A minibinder against a betaproteobacterial DUF2946 protein

The binder covered a largely hydrophobic surface of a DUF2946 domain-containing protein from Betaproteobacteria, where helices, strands and loops meet and a few charged side chains line the edge.

Target sequence: MDDAVRAALARWPNVPDVYGWLSLDRRGRWRIKGEVVSNAALAAFIGRNYDVDARGCWYFQNGPQRVFVALEYTPWILRLAAPGRLETHTGLPVEHPRRAWLDEEGNLLIDIGNDLGPGGMGLVCDRDLAALIEGLTLADGSAADTETLERILAQGSIPPGVELRLQGFGAPLPVTFASTAEIQRLSGHEP

Starting binder, 64 residues: MNFDDLTEVELTPEELDEYSIKFGNDPDEMWVALMNQRPDGTYAEPKLAKATRLPSGRYHVVIE

Folding the sequences together gives this model.
């Protein structure tokens, strides 16, 4: 949160909240009334002032005004900044990812921990998913093949006797399966 | 437009739409992010401002 924003909030504490203007898509793009924010300085400003309230609702603090974000899925969208290096859509490094899930649509979700401030659920951007899936392994360290992944998605579960891990981020991350509803419940966020 | 040296400015509705991003439906009082353009055409950090509608229909903009 920028110092100027904190000062404005302290000075003007009773500004009404705003809904229905700002959204975050699955590629980590901010959208104002549906239009992508293409200005990098504005996108960075929004991202630096992005936070969550006690209800699990995410917002952009526009000075004293809270502008609540409609989340298409998760509050964090993750990208590969370099091999083995994840960052959020706001440019924050993910230092200690804890575990991951596959969902019913074949997305990869990562618990990014609380090292970046409020904890939250991160969706791997579709553009980087193929690269991250290369690090998906079975218990014996062998790569998880396409047939195994297709079976998991078809069944909505990890088959008995299959243990998945995600390599490339320090200690291997355990990988399980979760529905979209389960992802929301686990993270505590409101869409 | 560059807003670095201003503490306040009066803008038409068209200028406010051109130079700022706003949120919400209140036409009389809003908080905006002024798009702060450098001389070379690139954008510096947005300026926080409060825009208040005047009887004339123009906006008095107070920059934080």
């Amino acid at each position: 949160m920028d110092d100027a924003v904190r000062a404005a909030l302290a000075r003007w504490p009773n500004v009404p909240d705003v809904y229905g203007w700002l959204s975050l898509d699955r590629r980590g793009r901010w959208r104002i009334k549906g239009e992508v924010v293409s200005n990098a300085a504005l996108a960075a400003f929004i991202g630096r002032n992005y936070d969550v309230d006690a209800r699990g609702c995410w917002y952009f603090q526009n000075g004293p005004q809270r502008v609540f974000v409609a989340l298409e899925y998760t509050p964090w969208i993750l990208r590969l900044a370099a091999p083995g290096r994840l960052e959020t859509h706001t440019g924050l490094p993910v230092e200690h990812p804890r575990r991951a899930w596959l969902d019913e649509e074949g997305n990869l979700l990562i618990d990014i921990g609380n090292d970046l401030g409020p904890g939250g659920m991160g969706l791997v951007c579709d553009r980087d998913l193929a690269a991250l899936i290369e690090g998906l392994t079975l218990a014996d360290g062998s790569a998880a093949d396409t047939e195994t992944l297709e079976r998991i998605l078809a069944q909505g579960s990890i088959p008995p006797g299959v243990e998945l891990r995600l390599q490339g981020f320090g200690a291997p991350l355990p990988v399980t399966f979760a529905s979209t509803a389960e992802i929301q419940r686990l993270s505590g966020h409101e869409p | 437009m560059n807003f670095d040296d201003l503490t306040e400015v009066e803008l038409t509705p068209e200028e406010l739409d051109e130079y700022s991003i706003k949120f919400g439906n209140d036409p009389d009082e809003m908080w905006v992010a002024l798009m702060n353009q450098r001389p070379d055409g690139t954008y510096a950090e947005p300026k926080l401002a409060k825009a208040t509608r005047l009887p004339s229909g123009r906006y008095h903009v107070v920059i934080e």

Helices supplied the target's Val5, Leu42 and Phe45, strands its Ile32, Phe60, Asn62 and Val67, and a loop its Trp21. All structures and outcomes here were computed, not measured. Each candidate carried swaps in the binder and was compared with the template, the best design up to that point.

1. F23L with E64L lowered computed binding, and no reliable pose emerged. The binder's loop residue Phe23 had nestled among the target's Trp21, Ile32, Phe60, Asn62 and Val67, while its Glu64 formed a salt bridge with target Arg11. Leucine offers less surface than the ring and cannot replace the charge, so either swap could have been responsible.

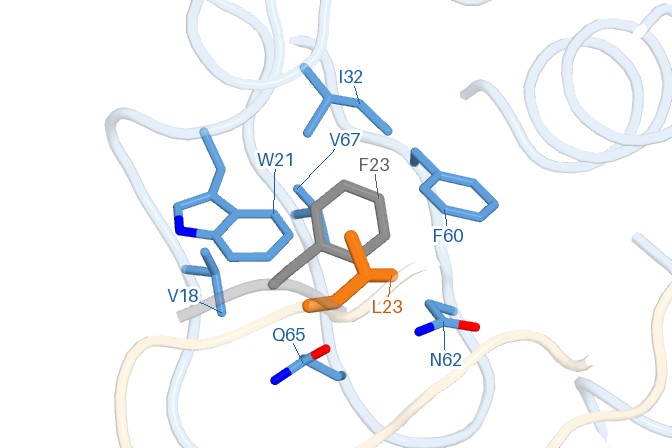
F23L near target Trp21, Ile32, Phe60 and Val67, with the old side chain gray, the new one orange and target residues blue. The close-ups each come from a single predicted structure, whose polar contacts are dashed; the description keeps to bonds found in a majority of the models.

2. Y43F scored below the template. The binder's Tyr43, in a loop, had rested against target Asn39, and the candidate could not be placed with confidence. Only a hydroxyl was removed, which suggested that its polarity mattered, although no hydrogen bond had been seen.

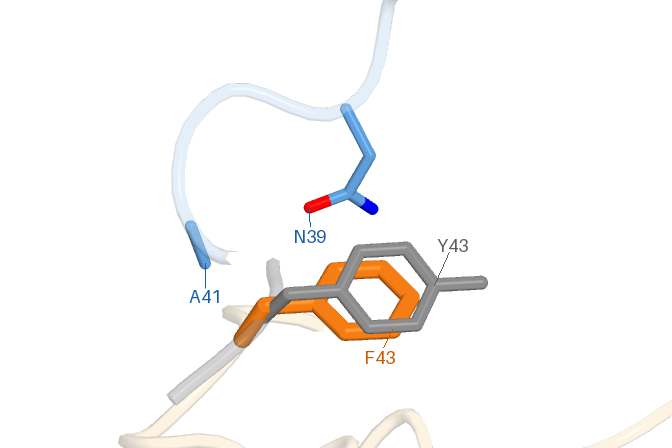
Y43F laid onto the earlier pose, beside target Asn39 and Ala41.

3. With F23N, predicted affinity decreased and the pose became uncertain. A small polar amide was probably a poor substitute for a phenyl ring among the target's aromatic and aliphatic side chains.

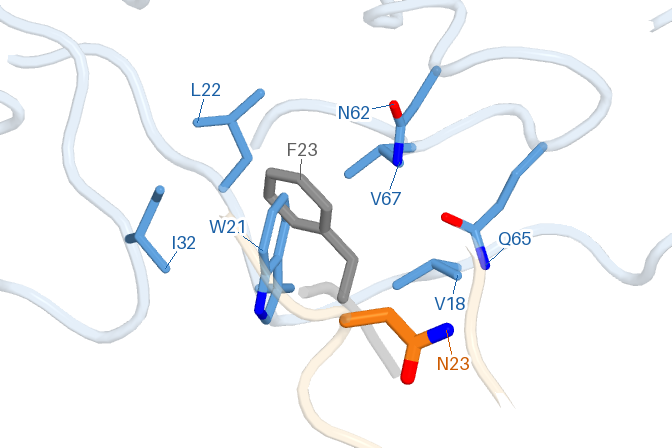
F23N among target Trp21, Ile32, Asn62 and Val67.

4. E45M and L48F together were expected to hurt, and gave no dependable pose. The binder's Glu45 had paired with target Arg48 while lying near the like charge of target Asp2. On the third strand, binder Leu48 had contacted the target's Val5, Phe45 and Gly63. The lost salt bridge or crowding by the new ring might have been the cause.

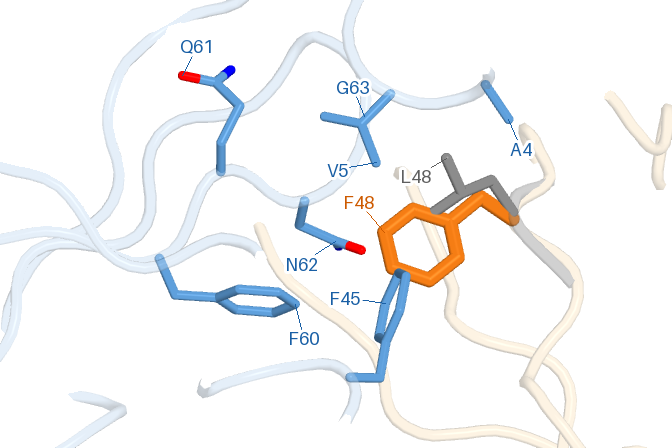
L48F laid onto the earlier pose, near target Val5, Phe45 and Gly63.

5. The modelled interface deteriorated with F23Q and A33M, leaving the binder's position unresolved. Glutamine again put an amide in place of the well-packed ring. Methionine lengthened binder Ala33, which had only grazed the target's Leu42, Phe45 and Asn62 from the second strand, but its effect could not be separated.

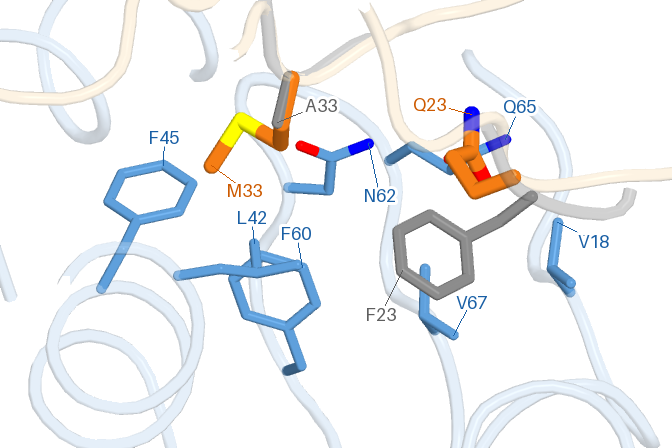
F23Q and A33M laid onto the earlier pose, near target Leu42, Phe45, Phe60 and Val67.

6. K22R raised computed binding sharply and became the template. Lysine in this binder loop had just brushed target Trp21, and arginine brushed both Trp21 and Ile32. The neighbouring binder Ile21 also gained packing against target Ile32. Arginine may have settled the loop, but such modest changes hardly explained so large a gain.

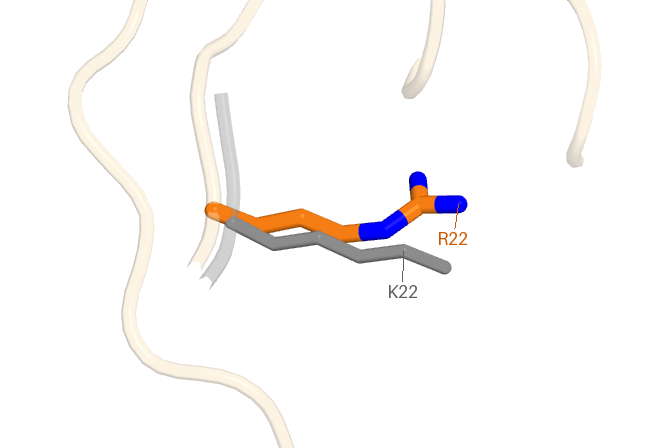
K22R, with no target residue close enough to be drawn.

7. Predicted affinity increased with A33I and E45R, and both were carried forward. Where alanine had scarcely reached, binder Ile33 packed against the target's Leu42, Phe45 and Phe60, plausibly filling a hydrophobic hollow with a branched side chain well suited to a strand. Binder Arg45 reversed the charge pattern, bridging to target Asp2 while sitting near the like charge of target Arg48.

Elsewhere, binder Trp31 traded target Val15 for Ala8, binder Leu48 reached target Asn62, and binder Glu64 reached target Trp12. Binder Ile21 lost target Ile32, and binder Phe23 lost target Asn62. Neither swap could be credited alone.

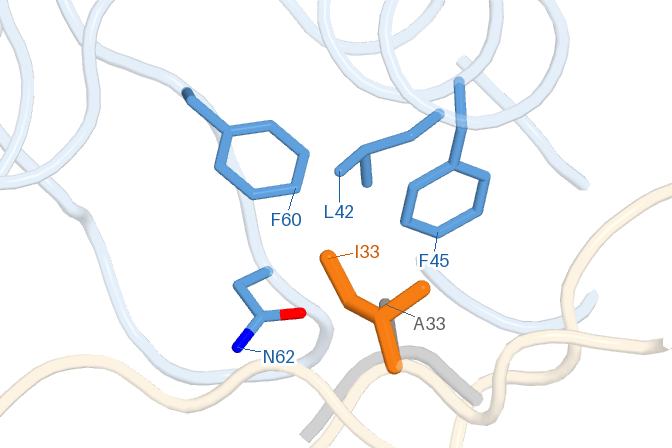
A33I beside target Leu42, Phe45, Phe60 and Asn62.

8. I21Y with F23M scored far below the template, in a different pose. Binder Ile21 had lain against target Leu42, whereas tyrosine met the target's Ala8, Trp12, Asn62, Gly63 and Pro64. Binder Met23 kept target Trp21 and Phe60 and added Leu42 and Asn62, but lost Ile32, Val67 and the backbone hydrogen bond to Gln65. The new contacts apparently did not make up for the original fit.

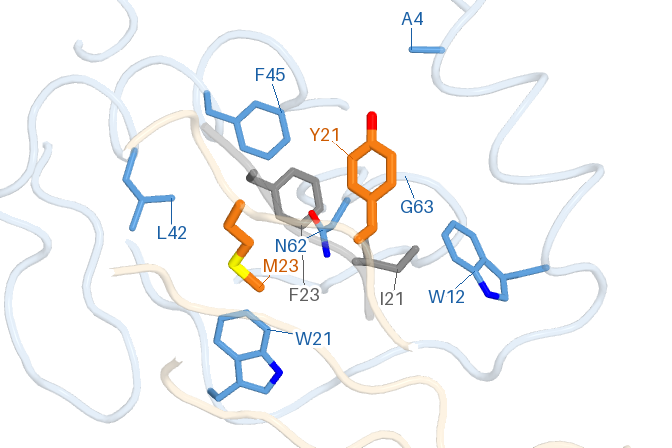
F23M and I21Y, with the old binder laid onto the new pose, near target Trp12, Trp21, Leu42 and Asn62.

9. Computed binding fell steeply with P46W, and no trustworthy pose remained. The binder's loop residue Pro46 had sat against Ala41 and Phe45 on a target helix. Tryptophan probably removed a useful backbone constraint and fitted poorly where the compact ring had been.

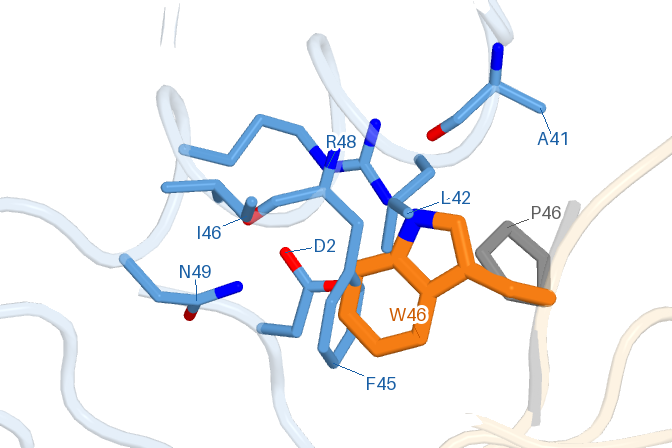
P46W laid onto the earlier pose, near target Ala41, Leu42 and Phe45.

10. N25D was expected to hurt badly. Binder Asn25 had made only glancing contact with target Trp21, yet the candidate had no reliable placement. Aspartate keeps the size but adds charge and loses a hydrogen-bond donor; the contacts did not show why that mattered.

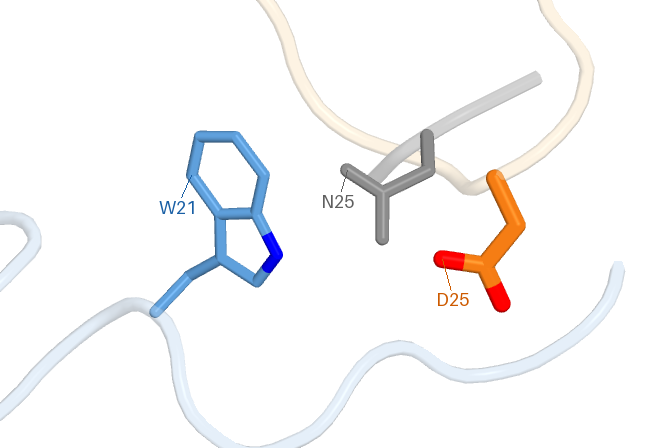
N25D laid onto the earlier pose, beside target Trp21.

11. N25W also decreased predicted affinity greatly, with an uncertain pose. Since both a small acid and a large aromatic fared poorly near target Trp21, asparagine may have been supporting the shape of the binder's own loop.

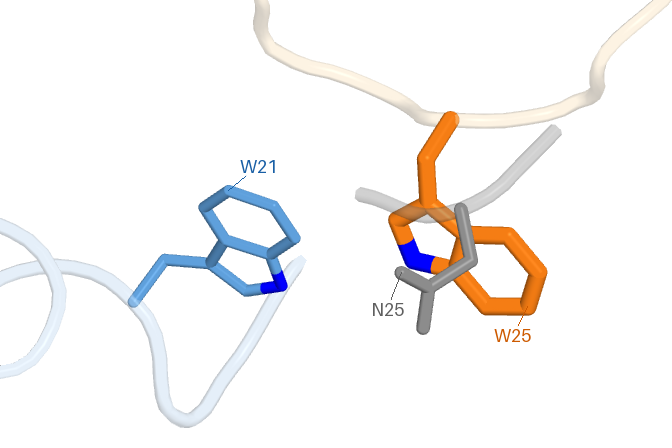
N25W laid onto the earlier pose, next to target Trp21.

12. With F23W the modelled interface deteriorated severely, and the binder could not be confidently positioned. Tryptophan preserved aromatic character but was perhaps too broad for the space among the target's Trp21, Ile32, Phe60 and Val67. Together with the earlier swaps here, this suggested a pocket selective for shape as well as hydrophobicity.

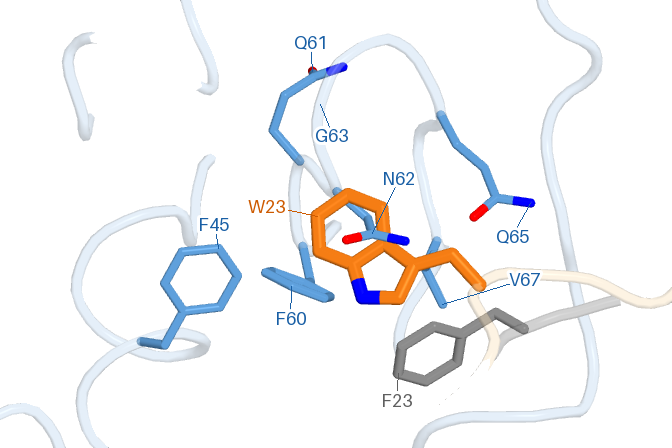
F23W laid onto the earlier pose, near target Phe60, Asn62, Gln65 and Val67.

13. M35L scored above the template and replaced it. Methionine in this binder loop had touched target Asn39 and Leu42. Leucine kept only Leu42, while binder Ile33 gained packing against target Asn62. The shorter, less flexible side chain may have suited the target's leucine better and let the adjoining strand seat more closely.

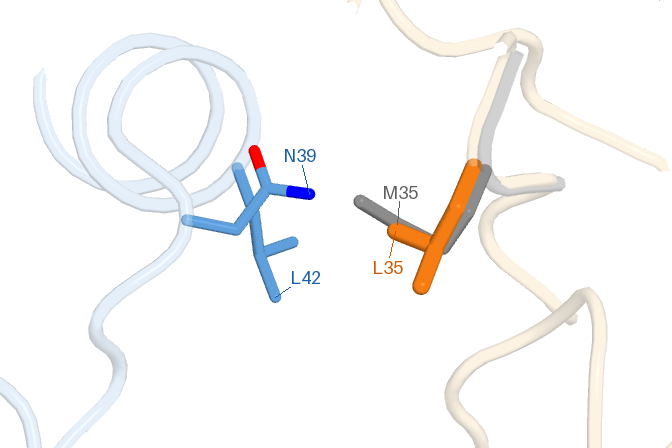
M35L beside target Asn39 and Leu42.

14. A44Y left computed binding essentially unchanged and was not kept. Like alanine, tyrosine in this binder loop only skimmed target Ala41. Binder Lys50 gained contact with target Trp12, but binder Leu35 lost target Leu42, and binder Arg45 lost both its bridge to target Asp2 and its unfavourable proximity to target Arg48. These changes may have cancelled out.

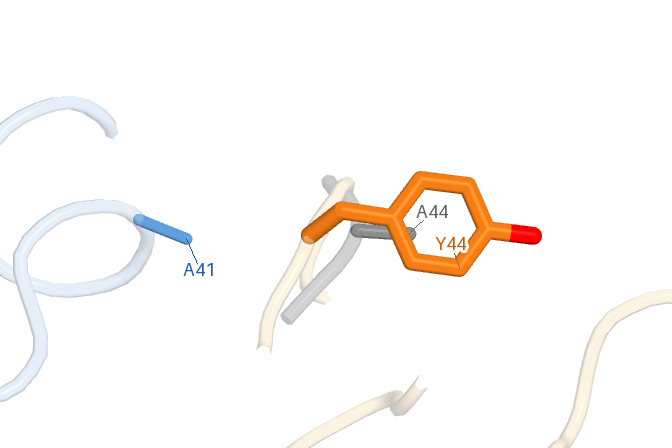
A44Y beside target Ala41.

15. Predicted affinity dropped markedly with I21L. Both isomers packed against target Leu42, so the contacts did not explain the loss. Isoleucine's branching close to the backbone may have helped shape the loop carrying binder Phe23.

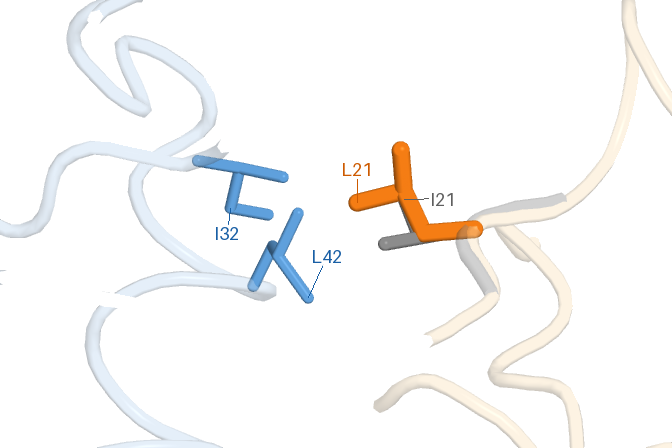
I21L near target Ile32 and Leu42.

16. N25T with P46G scored well below the template and yielded no credible pose. Threonine replaced the binder's asparagine near target Trp21, while glycine removed the ring lying against target Ala41 and Phe45 and probably loosened that loop. Both positions had been sensitive before, and either could have accounted for the result.

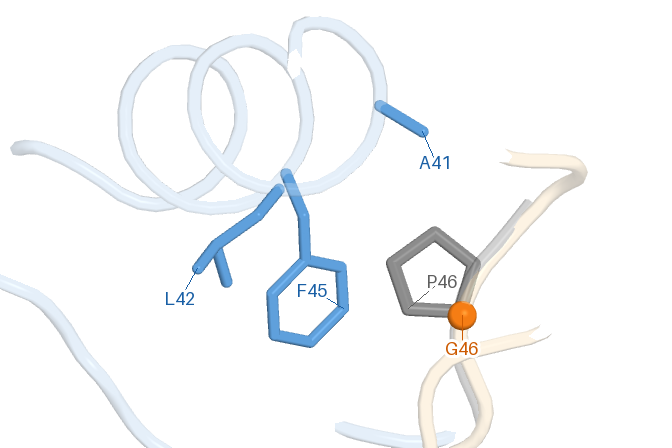
P46G laid onto the earlier pose, near target Ala41, Leu42 and Phe45.

17. V32Q with I33V brought computed binding down heavily and altered the pose. On the second strand, binder Val32 had lightly touched target Asn62, whereas glutamine made no consistent contact. Binder Val33 retained target Phe45 and Asn62 but lost Leu42 and Phe60. That was consistent with an underfilled hollow, although glutamine may also have disturbed the strand.

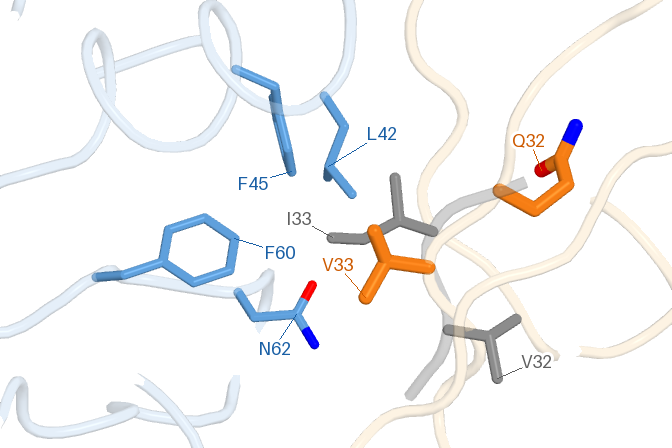
I33V and V32Q near target Leu42, Phe45, Phe60 and Asn62.

The best design was candidate 13, carrying K22R, A33I, M35L and E45R. Its interface was confidently modelled, and its predicted binding was far better than that of the starting binder.

Final binder: MNFDDLTEVELTPEELDEYSIRFGNDPDEMWVILLNQRPDGTYARPKLAKATRLPSGRYHVVIE

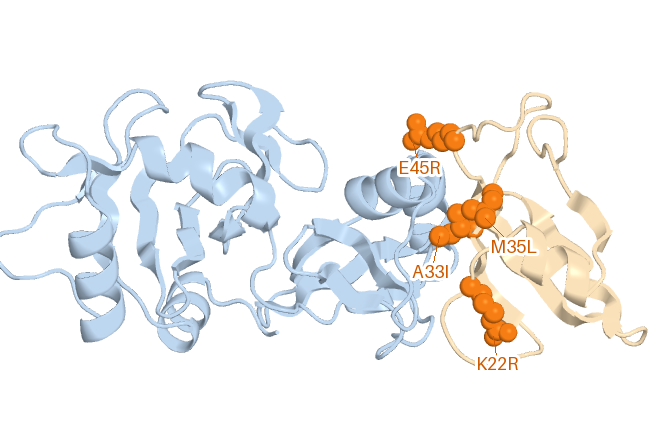
The final complex, with the target pale blue, the binder pale orange and side chains that differ from the start as orange spheres.

For this target, the predictions favored closely fitted hydrophobic side chains. Binder Phe23 filled the pocket formed by the target's Trp21, Leu22, Ile32, Phe60 and Val67, with a backbone hydrogen bond to Gln65. The binder's branched Ile21, Ile33 and Leu35 gathered around target Leu42, and its compact Pro46 and Leu48 covered target Phe45 and Val5, respectively. Binder Trp31, never varied, lay against the target's Ala8, Trp12 and Pro64 and hydrogen-bonded through the backbone to Asn62.

Around that core, the predictions favored the binder's Arg22, Asn25 and Tyr43. The best design also paired binder Arg45 with target Asp2 and binder Glu64 with target Arg11, though neither charge was tested alone. The changes to avoid were replacing Phe23, Asn25 or Pro46, removing the Tyr43 hydroxyl, exchanging Ile21 even for leucine and, less certainly, shortening Ile33. Extra bulk at binder position 44 brought no predicted benefit.